Editing an antibody Fv against Glutaredoxin 1

The starting design is an antibody Fv modelled with its heavy-chain and light-chain loops resting on Glutaredoxin 1. All structures and binding outcomes here are computed rather than measured.

Target: MLIAIFGRPNCPYCDKAKALAEELTSQGHSYIYKDIQKENISKAELARICDKPVETVPQIFVNGQHIGGYTEMEAKFKS

Starting design: VH: QVQLVQSGAEVKKPGASVKVSCKAFGYKFTRSIIHWVRQAPGQGLEWVGWIYPLIDATKYAQKFQGRVTMTRDTSISTAYMELSRLRSDDTAVYYCARNSTTILHPFLAVWGQGTMVTVSS VL: DIQMTQSPSSVSASVGDRVTIACRASQDISNYLNWYQQRPGKAPQLLIYAASTLQSGVPSRFSGSGSGTDFTLTINSLQPEDFATYYCQQNFDMTYTFGGGTKLEIK

This is the structural model for those sequences.
């Protein structure tokens, strides 16, 4: 399973998403973190990537599927 | 509906390179990981690697590190696999395959028709 | 890369037989194992994912079992269309390693 996280610095939910993804990689899964500030990804570009309006980070993809933010990630992987 | 269409058969000499294309139809190209799998005549399936078109990330089987490059062009929904320094044991059918949308237990859901690559002197 | 060892490499059987195919991983892969059927000249088709979950449209005579390192595909009451090659494939760590295959031939 490959997890892609779009996030930014000074983002507590982005930090939580990274921590959960790191826990999952210890079980053999993989993750990639994209810093939207470092990569110059605008809000409009992030919305195009997600194929819908999004107002927040993190935005999380699993095997290419957009699953939402940290709340949705937590619900899928901690239950 | 969902379909992967590959480029035609290729005949190459040892030492050359080959680039196989895989055009996606019927889904958002960036939404799925594309895998490449090969099969030599009379032999089993061998995973070559994958590309994640959304972020242009790749992973290759250790055997192919340094010889394979996977790329994509999102404007035409096409993935590519290039294999360099070809040798006779690279003769195989090369498939592209799309990952399933299943979150926890993905599988290779949709396969291209395959591209025969023959390496002979 | 995780090694997948599949046995036997071939089996001869008759219509109506029960056939079992074994797959062993070089490390614990939990239930991250898929089974594919490949008919001659065709691309592989999924039979089972997550070790034991039948894909939609797959006949109930196919079943999968196991977890960790040892897995089994079972075909109960073999049918003429089941003569094909079967592959296990792990997806534990995003390296999609296949077993060597098992060719099921008509006796």
């Amino acid at each position: 399973m490959l997890i892609a996280i779009f996030g930014r610095p000074n983002c507590p939910y982005c930090d939580k998403a990274k921590a959960l993804a790191e826990e999952l990689t210890s079980q053999g899964h993989s993750y990639i973190y994209k810093d939207i500030q470092k990569e110059n990804i605008s809000k409009a570009e992030l919305a195009r990537i997600c194929d819908k309006p999004v107002e927040t980070v993190p935005q999380i993809f699993v095997n290419g599927q957009h699953i939402g933010g940290y709340t949705e990630m937590e619900a899928k992987f901690k239950s | 509906q969902v379909q992967l269409v590959q480029s035609g058969a290729e005949v190459k000499k040892p030492g050359a390179s080959v680039k196989v294309s895989c055009k996606a139809f019927g889904y958002k190209f960036t939404r799925s990981i594309i895998h490449w799998v090969r099969q030599a005549p009379g032999q089993g399936l061998e995973w070559v690697g994958w590309i994640y078109p959304l972020i242009d990330a790749t992973k290759y089987a250790q055997k192919f590190q340094g010889r394979v490059t996977m790329t994509r062009d999102t404007s035409i929904s096409t993935a590519y696999m290039e294999l360099s320094r070809l040798r006779s044991d690279d003769t195989a059918v090369y498939y592209c395959a799309r990952n399933s949308t299943t979150i926890l237990h993905p599988f290779l859901a949709v396969w291209g028709q395959g591209t025969m690559v023959t390496v002979s002197s | 890369d995780i090694q997948m060892t599949q046995s036997p490499s071939s089996v001869s059987a008759s219509v109506g037989d029960r056939v079992t195919i074994a797959c062993r991983a070089s490390q614990d892969i939990s239930n991250y194992l898929n089974w594919y059927q490949q008919r001659p000249g065709k691309a592989p088709q999924l039979l089972i994912y997550a070790a034991s979950t039948l894909q939609s449209g797959v006949p109930s005579r196919f079943s999968g079992s196991g977890s960790g390192t040892d897995f089994t595909l079972t075909i109960n009451s073999l049918q003429p269309e089941d003569f094909a090659t079967y592959y296990c494939q792990q997806n534990f760590d995003m390296t999609y390693t296949f077993g060597g295959g098992t060719k099921l031939e008509i006796k």

Numbering is sequential along each chain. Heavy-chain K28 and R31 form salt bridges with target D51, while CDR-H2 covers hydrophobic strand residues of the target, including L2, F6 and F61. CDR-H3 reaches target M1, N63, K76 and F77, and the light chain lies against target Q27, G28 and H29.

Does heavy-chain Y52L + A57E compromise binding relative to the starting design?

Prediction: No, it improves binding, and this candidate becomes the current lead. In CDR-H2, tyrosine packs against target L2, A4 and G64, whereas the smaller leucine only grazes that area. Glutamate reaches farther than alanine and rests on target I32. That packing may help, but the two edits' effects cannot be separated.

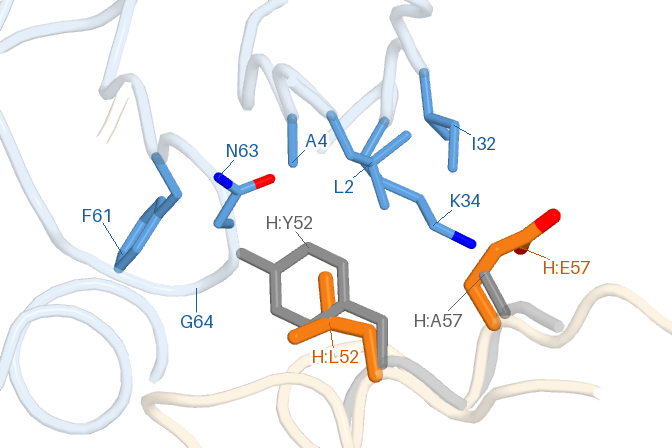
Heavy-chain Y52L + A57E, with old side chains gray, new ones orange, and target residues including L2, I32 and G64 blue. These views use one predicted model apiece and draw its polar contacts as dashes; the discussion ignores those that don't recur across predictions.

Does heavy-chain K28N bring stronger binding than the current lead?

Prediction: No, binding is about equal, so lysine stays. The shorter, neutral asparagine gives up this CDR-H1 salt bridge to target D51. The bridge may be dispensable, or new contacts from heavy-chain R31 to target F61 and Q65 may compensate.

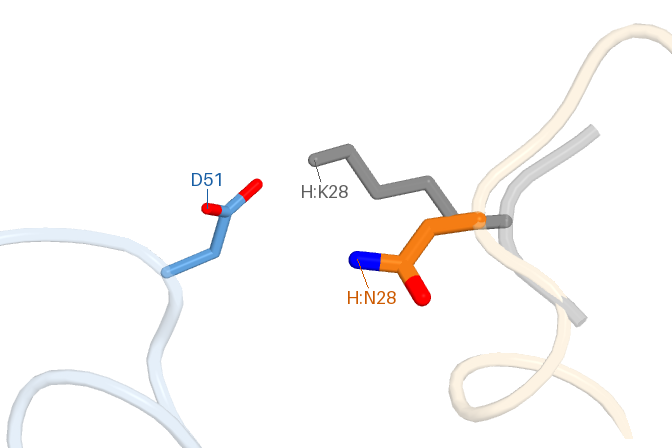
Heavy-chain K28N beside target D51.

Does heavy-chain K28R + I103K leave binding intact?

Prediction: Yes, essentially untouched, and neither edit is kept. Arginine retains the charge but not the bridge to target D51. In CDR-H3, lysine loses isoleucine's packing against target V62, K76 and F77 and finds no lasting partner. New contacts from neighbouring loop residues to target M1 and N63 may offset this.

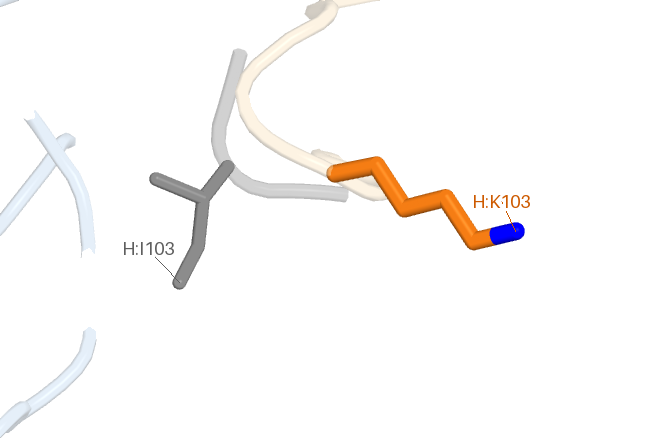
Heavy-chain I103K, with the old binder overlaid on the new pose.

Is light-chain Y32L enhancing, neutral or detrimental to affinity?

Prediction: Neutral, so the current lead stands. This CDR-L1 tyrosine packs against and hydrogen-bonds to target H29, which leucine merely brushes. Those contacts seem to add little here.

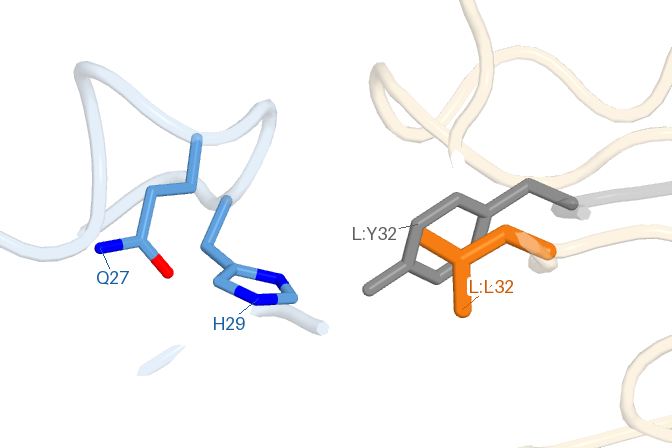
Light-chain Y32L near target Q27 and H29.

Does heavy-chain I103G + light-chain D93N compromise binding?

Prediction: No, it is an improvement, and both edits carry forward. Glycine trades isoleucine's packing for a backbone hydrogen bond to target K76. In CDR-L3, aspartate hardly meets target G28, while asparagine's backbone hydrogen-bonds to target G28 and S30. The loops may be settling closer, though neither edit can be credited alone.

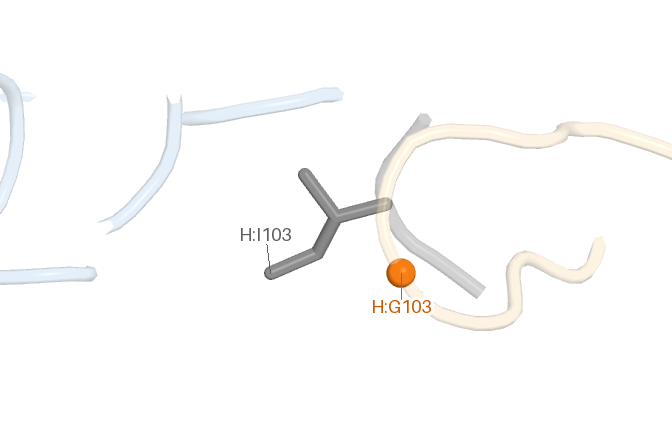
Heavy-chain I103G, with the old binder overlaid on the new pose.

Does heavy-chain N99M strengthen binding?

Prediction: Yes, and it joins the current lead. Asparagine at this CDR-H3 position scarcely reaches target N63, but the longer, flexible methionine packs against it. Heavy-chain T101 also gains a hydrogen bond to that residue, so a snugger fit around it is a plausible cause.

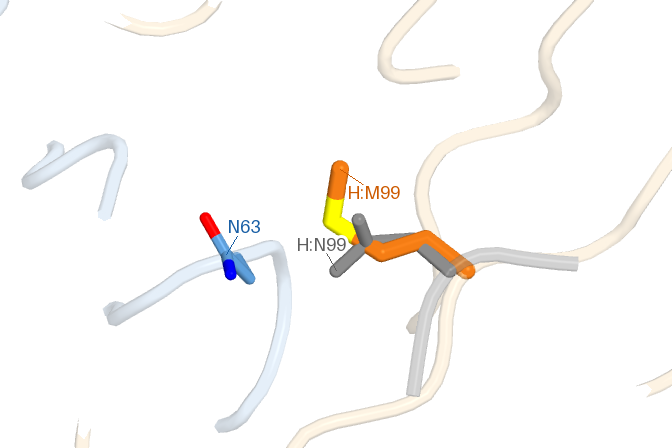
Heavy-chain N99M beside target N63.

Does heavy-chain L52Y + T101N leave binding intact?

Prediction: No, it impairs binding severely, and both edits are dropped. Tyrosine keeps leucine's contacts with target L2 and G64 and adds A4. Asparagine lies against target N63 and Q65, but loses threonine's hydrogen bond to N63 and its packing on target M1. The missing hydroxyl may matter, although the bulkier tyrosine could share the blame.

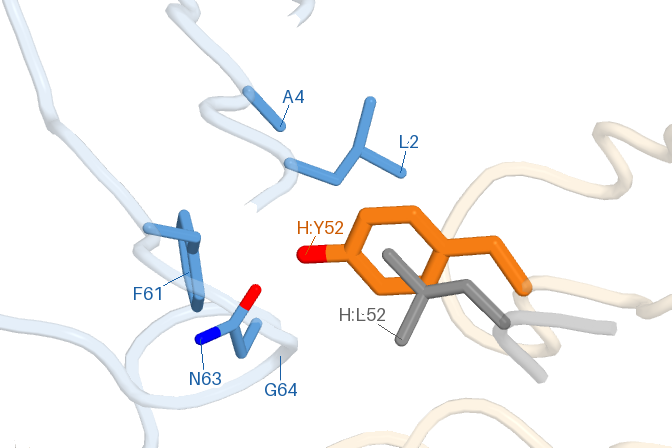
Heavy-chain L52Y among target residues including L2, A4 and G64.

Is heavy-chain S32K enhancing, neutral or detrimental?

Prediction: Neutral, and serine stays. This CDR-H1 serine only skims target N63 and Q65, and lysine, despite its reach, does no more than skim N63.

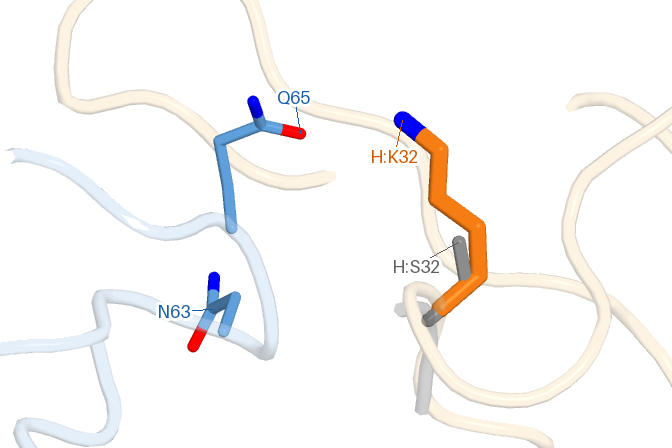
Heavy-chain S32K near target N63 and Q65.

Does heavy-chain T101I + light-chain N93G compromise binding?

Prediction: Yes, greatly, so the candidate is set aside. Isoleucine preserves packing on target M1 but has no hydroxyl to offer target N63. Glycine makes a backbone hydrogen bond with target G28, which asparagine only grazes in the current lead's model. Either the lost polar contact or a looser CDR-L3 could be responsible.

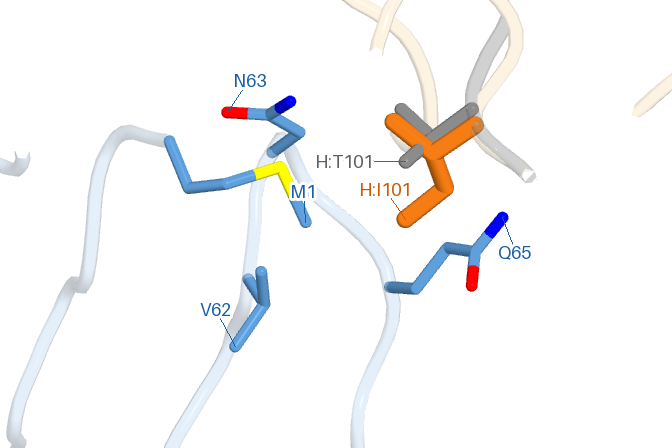
Heavy-chain T101I with target M1, V62, N63 and Q65.

Does heavy-chain T101S + P106D bring stronger binding?

Prediction: Yes, and both edits are kept. Serine gives up threonine's packing on target M1 but retains the hydrogen bond to target N63. Aspartate, also in CDR-H3, takes over proline's contact with target M1 and adds its own hydrogen bond to N63. Together they probably satisfy that polar residue better.

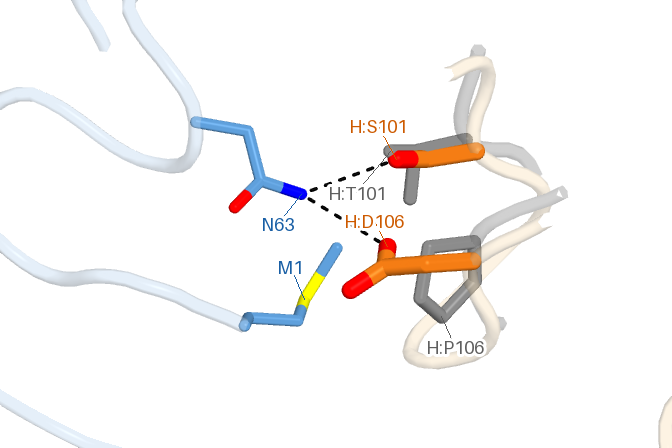
Heavy-chain T101S + P106D beside target M1 and N63.

Does heavy-chain I33T + S101L leave binding intact?

Prediction: No, binding is far weaker, and neither edit is adopted. In CDR-H1, the smaller threonine loses isoleucine's packing against target L2 and N63. Leucine rests on target M1 and N63, but the hydrogen bonds to N63 from heavy-chain S101 and D106 disappear. Again a large loss accompanies removal of this hydroxyl, though always alongside another edit.

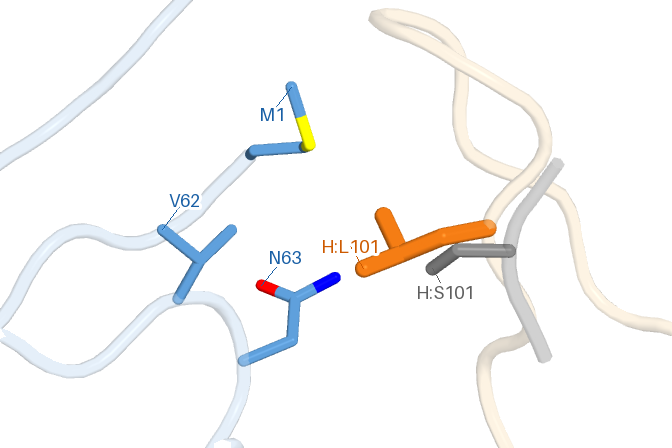
Heavy-chain S101L with target M1, V62 and N63.

Is light-chain N93T enhancing, neutral or detrimental?

Prediction: Detrimental, so asparagine stays. It lightly touches target G28 and S30, while the branched threonine brushes only G28. Such faint contacts do not explain the loss.

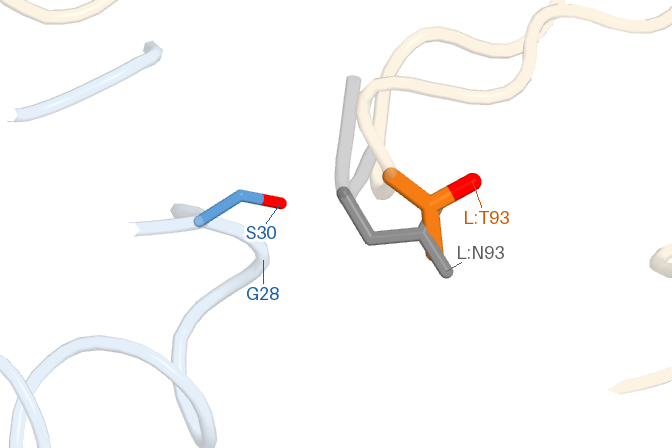
Light-chain N93T near target G28 and S30.

Does heavy-chain S32R compromise binding?

Prediction: No, it roughly matches the current lead, which is retained. Serine grazes target N63, and arginine grazes target N63 and Q65. As with lysine, a long, positive side chain finds no firm partner.

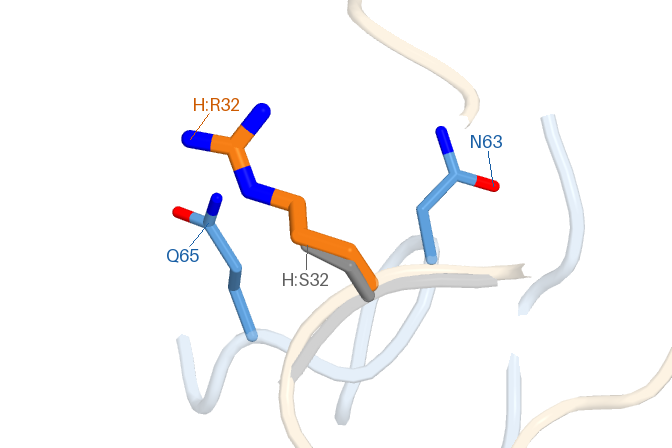
Heavy-chain S32R near target N63 and Q65.

Does light-chain Y32F bring stronger binding?

Prediction: Yes, and the edit is adopted. Tyrosine by now makes only glancing contact with target Q27 and H29, whereas phenylalanine packs across Q27, G28 and H29. Light-chain N93 also gains hydrogen bonds to the backbone of target T25 and H29. Since leucine brings no predicted gain in an earlier lead, a flat ring without the hydroxyl seems to fit best.

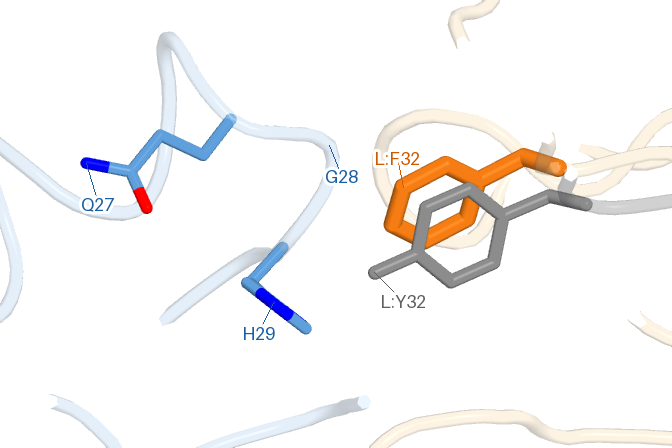
Light-chain Y32F beside target Q27, G28 and H29.

Does heavy-chain G103F leave binding intact?

Prediction: No, it impairs binding, and glycine stays. Glycine lightly touches target M1 and K76, while phenylalanine holds no stable contact. The loop may prefer glycine's flexibility to added bulk.

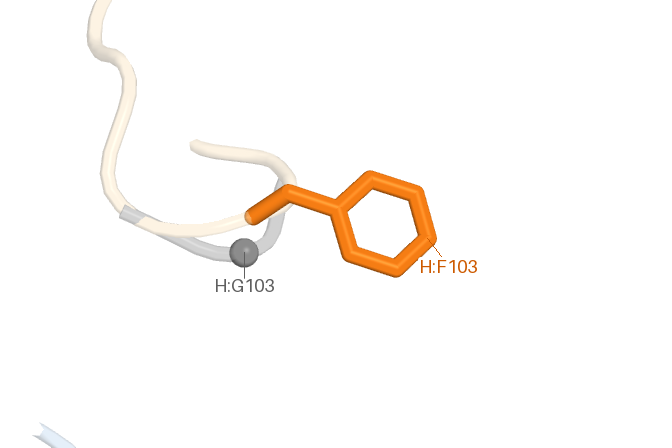
Close-up of heavy-chain G103F.

The best design overall carries heavy-chain Y52L + A57E + N99M + T101S + I103G + P106D and light-chain Y32F + D93N. It is predicted to bind far better than the starting design.

Final design: VH: QVQLVQSGAEVKKPGASVKVSCKAFGYKFTRSIIHWVRQAPGQGLEWVGWILPLIDETKYAQKFQGRVTMTRDTSISTAYMELSRLRSDDTAVYYCARMSSTGLHDFLAVWGQGTMVTVSS VL: DIQMTQSPSSVSASVGDRVTIACRASQDISNFLNWYQQRPGKAPQLLIYAASTLQSGVPSRFSGSGSGTDFTLTINSLQPEDFATYYCQQNFNMTYTFGGGTKLEIK

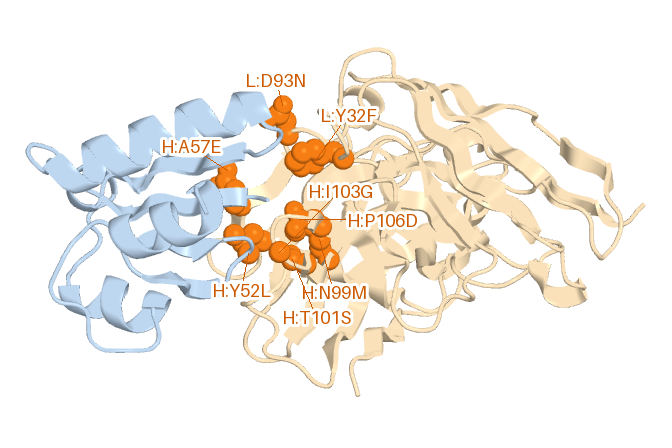
The final complex, with target pale blue, binder pale orange, and side chains that differ from the start as orange spheres.

The predictions favor surrounding target N63 with both packing and hydrogen bonds. On the heavy chain, that means hydrophobic I33 and M99, a small hydroxyl side chain at 101, and aspartate at 106. Heavy-chain W50, L54 and I55 cover the target's hydrophobic strands, and heavy-chain L104 meets target M1, K76 and F77. Along target T25 to H29, they favor light-chain phenylalanine at 32 for packing and asparagine at 93 for hydrogen bonds to the backbone.

They argue against threonine at light-chain 93, phenylalanine at heavy-chain 103 and, on the evidence of paired edits only, larger side chains lacking a hydroxyl at heavy-chain 101. Positive charge at heavy-chain 32 brings no predicted gain, and the salt bridge from heavy-chain 28 appears optional.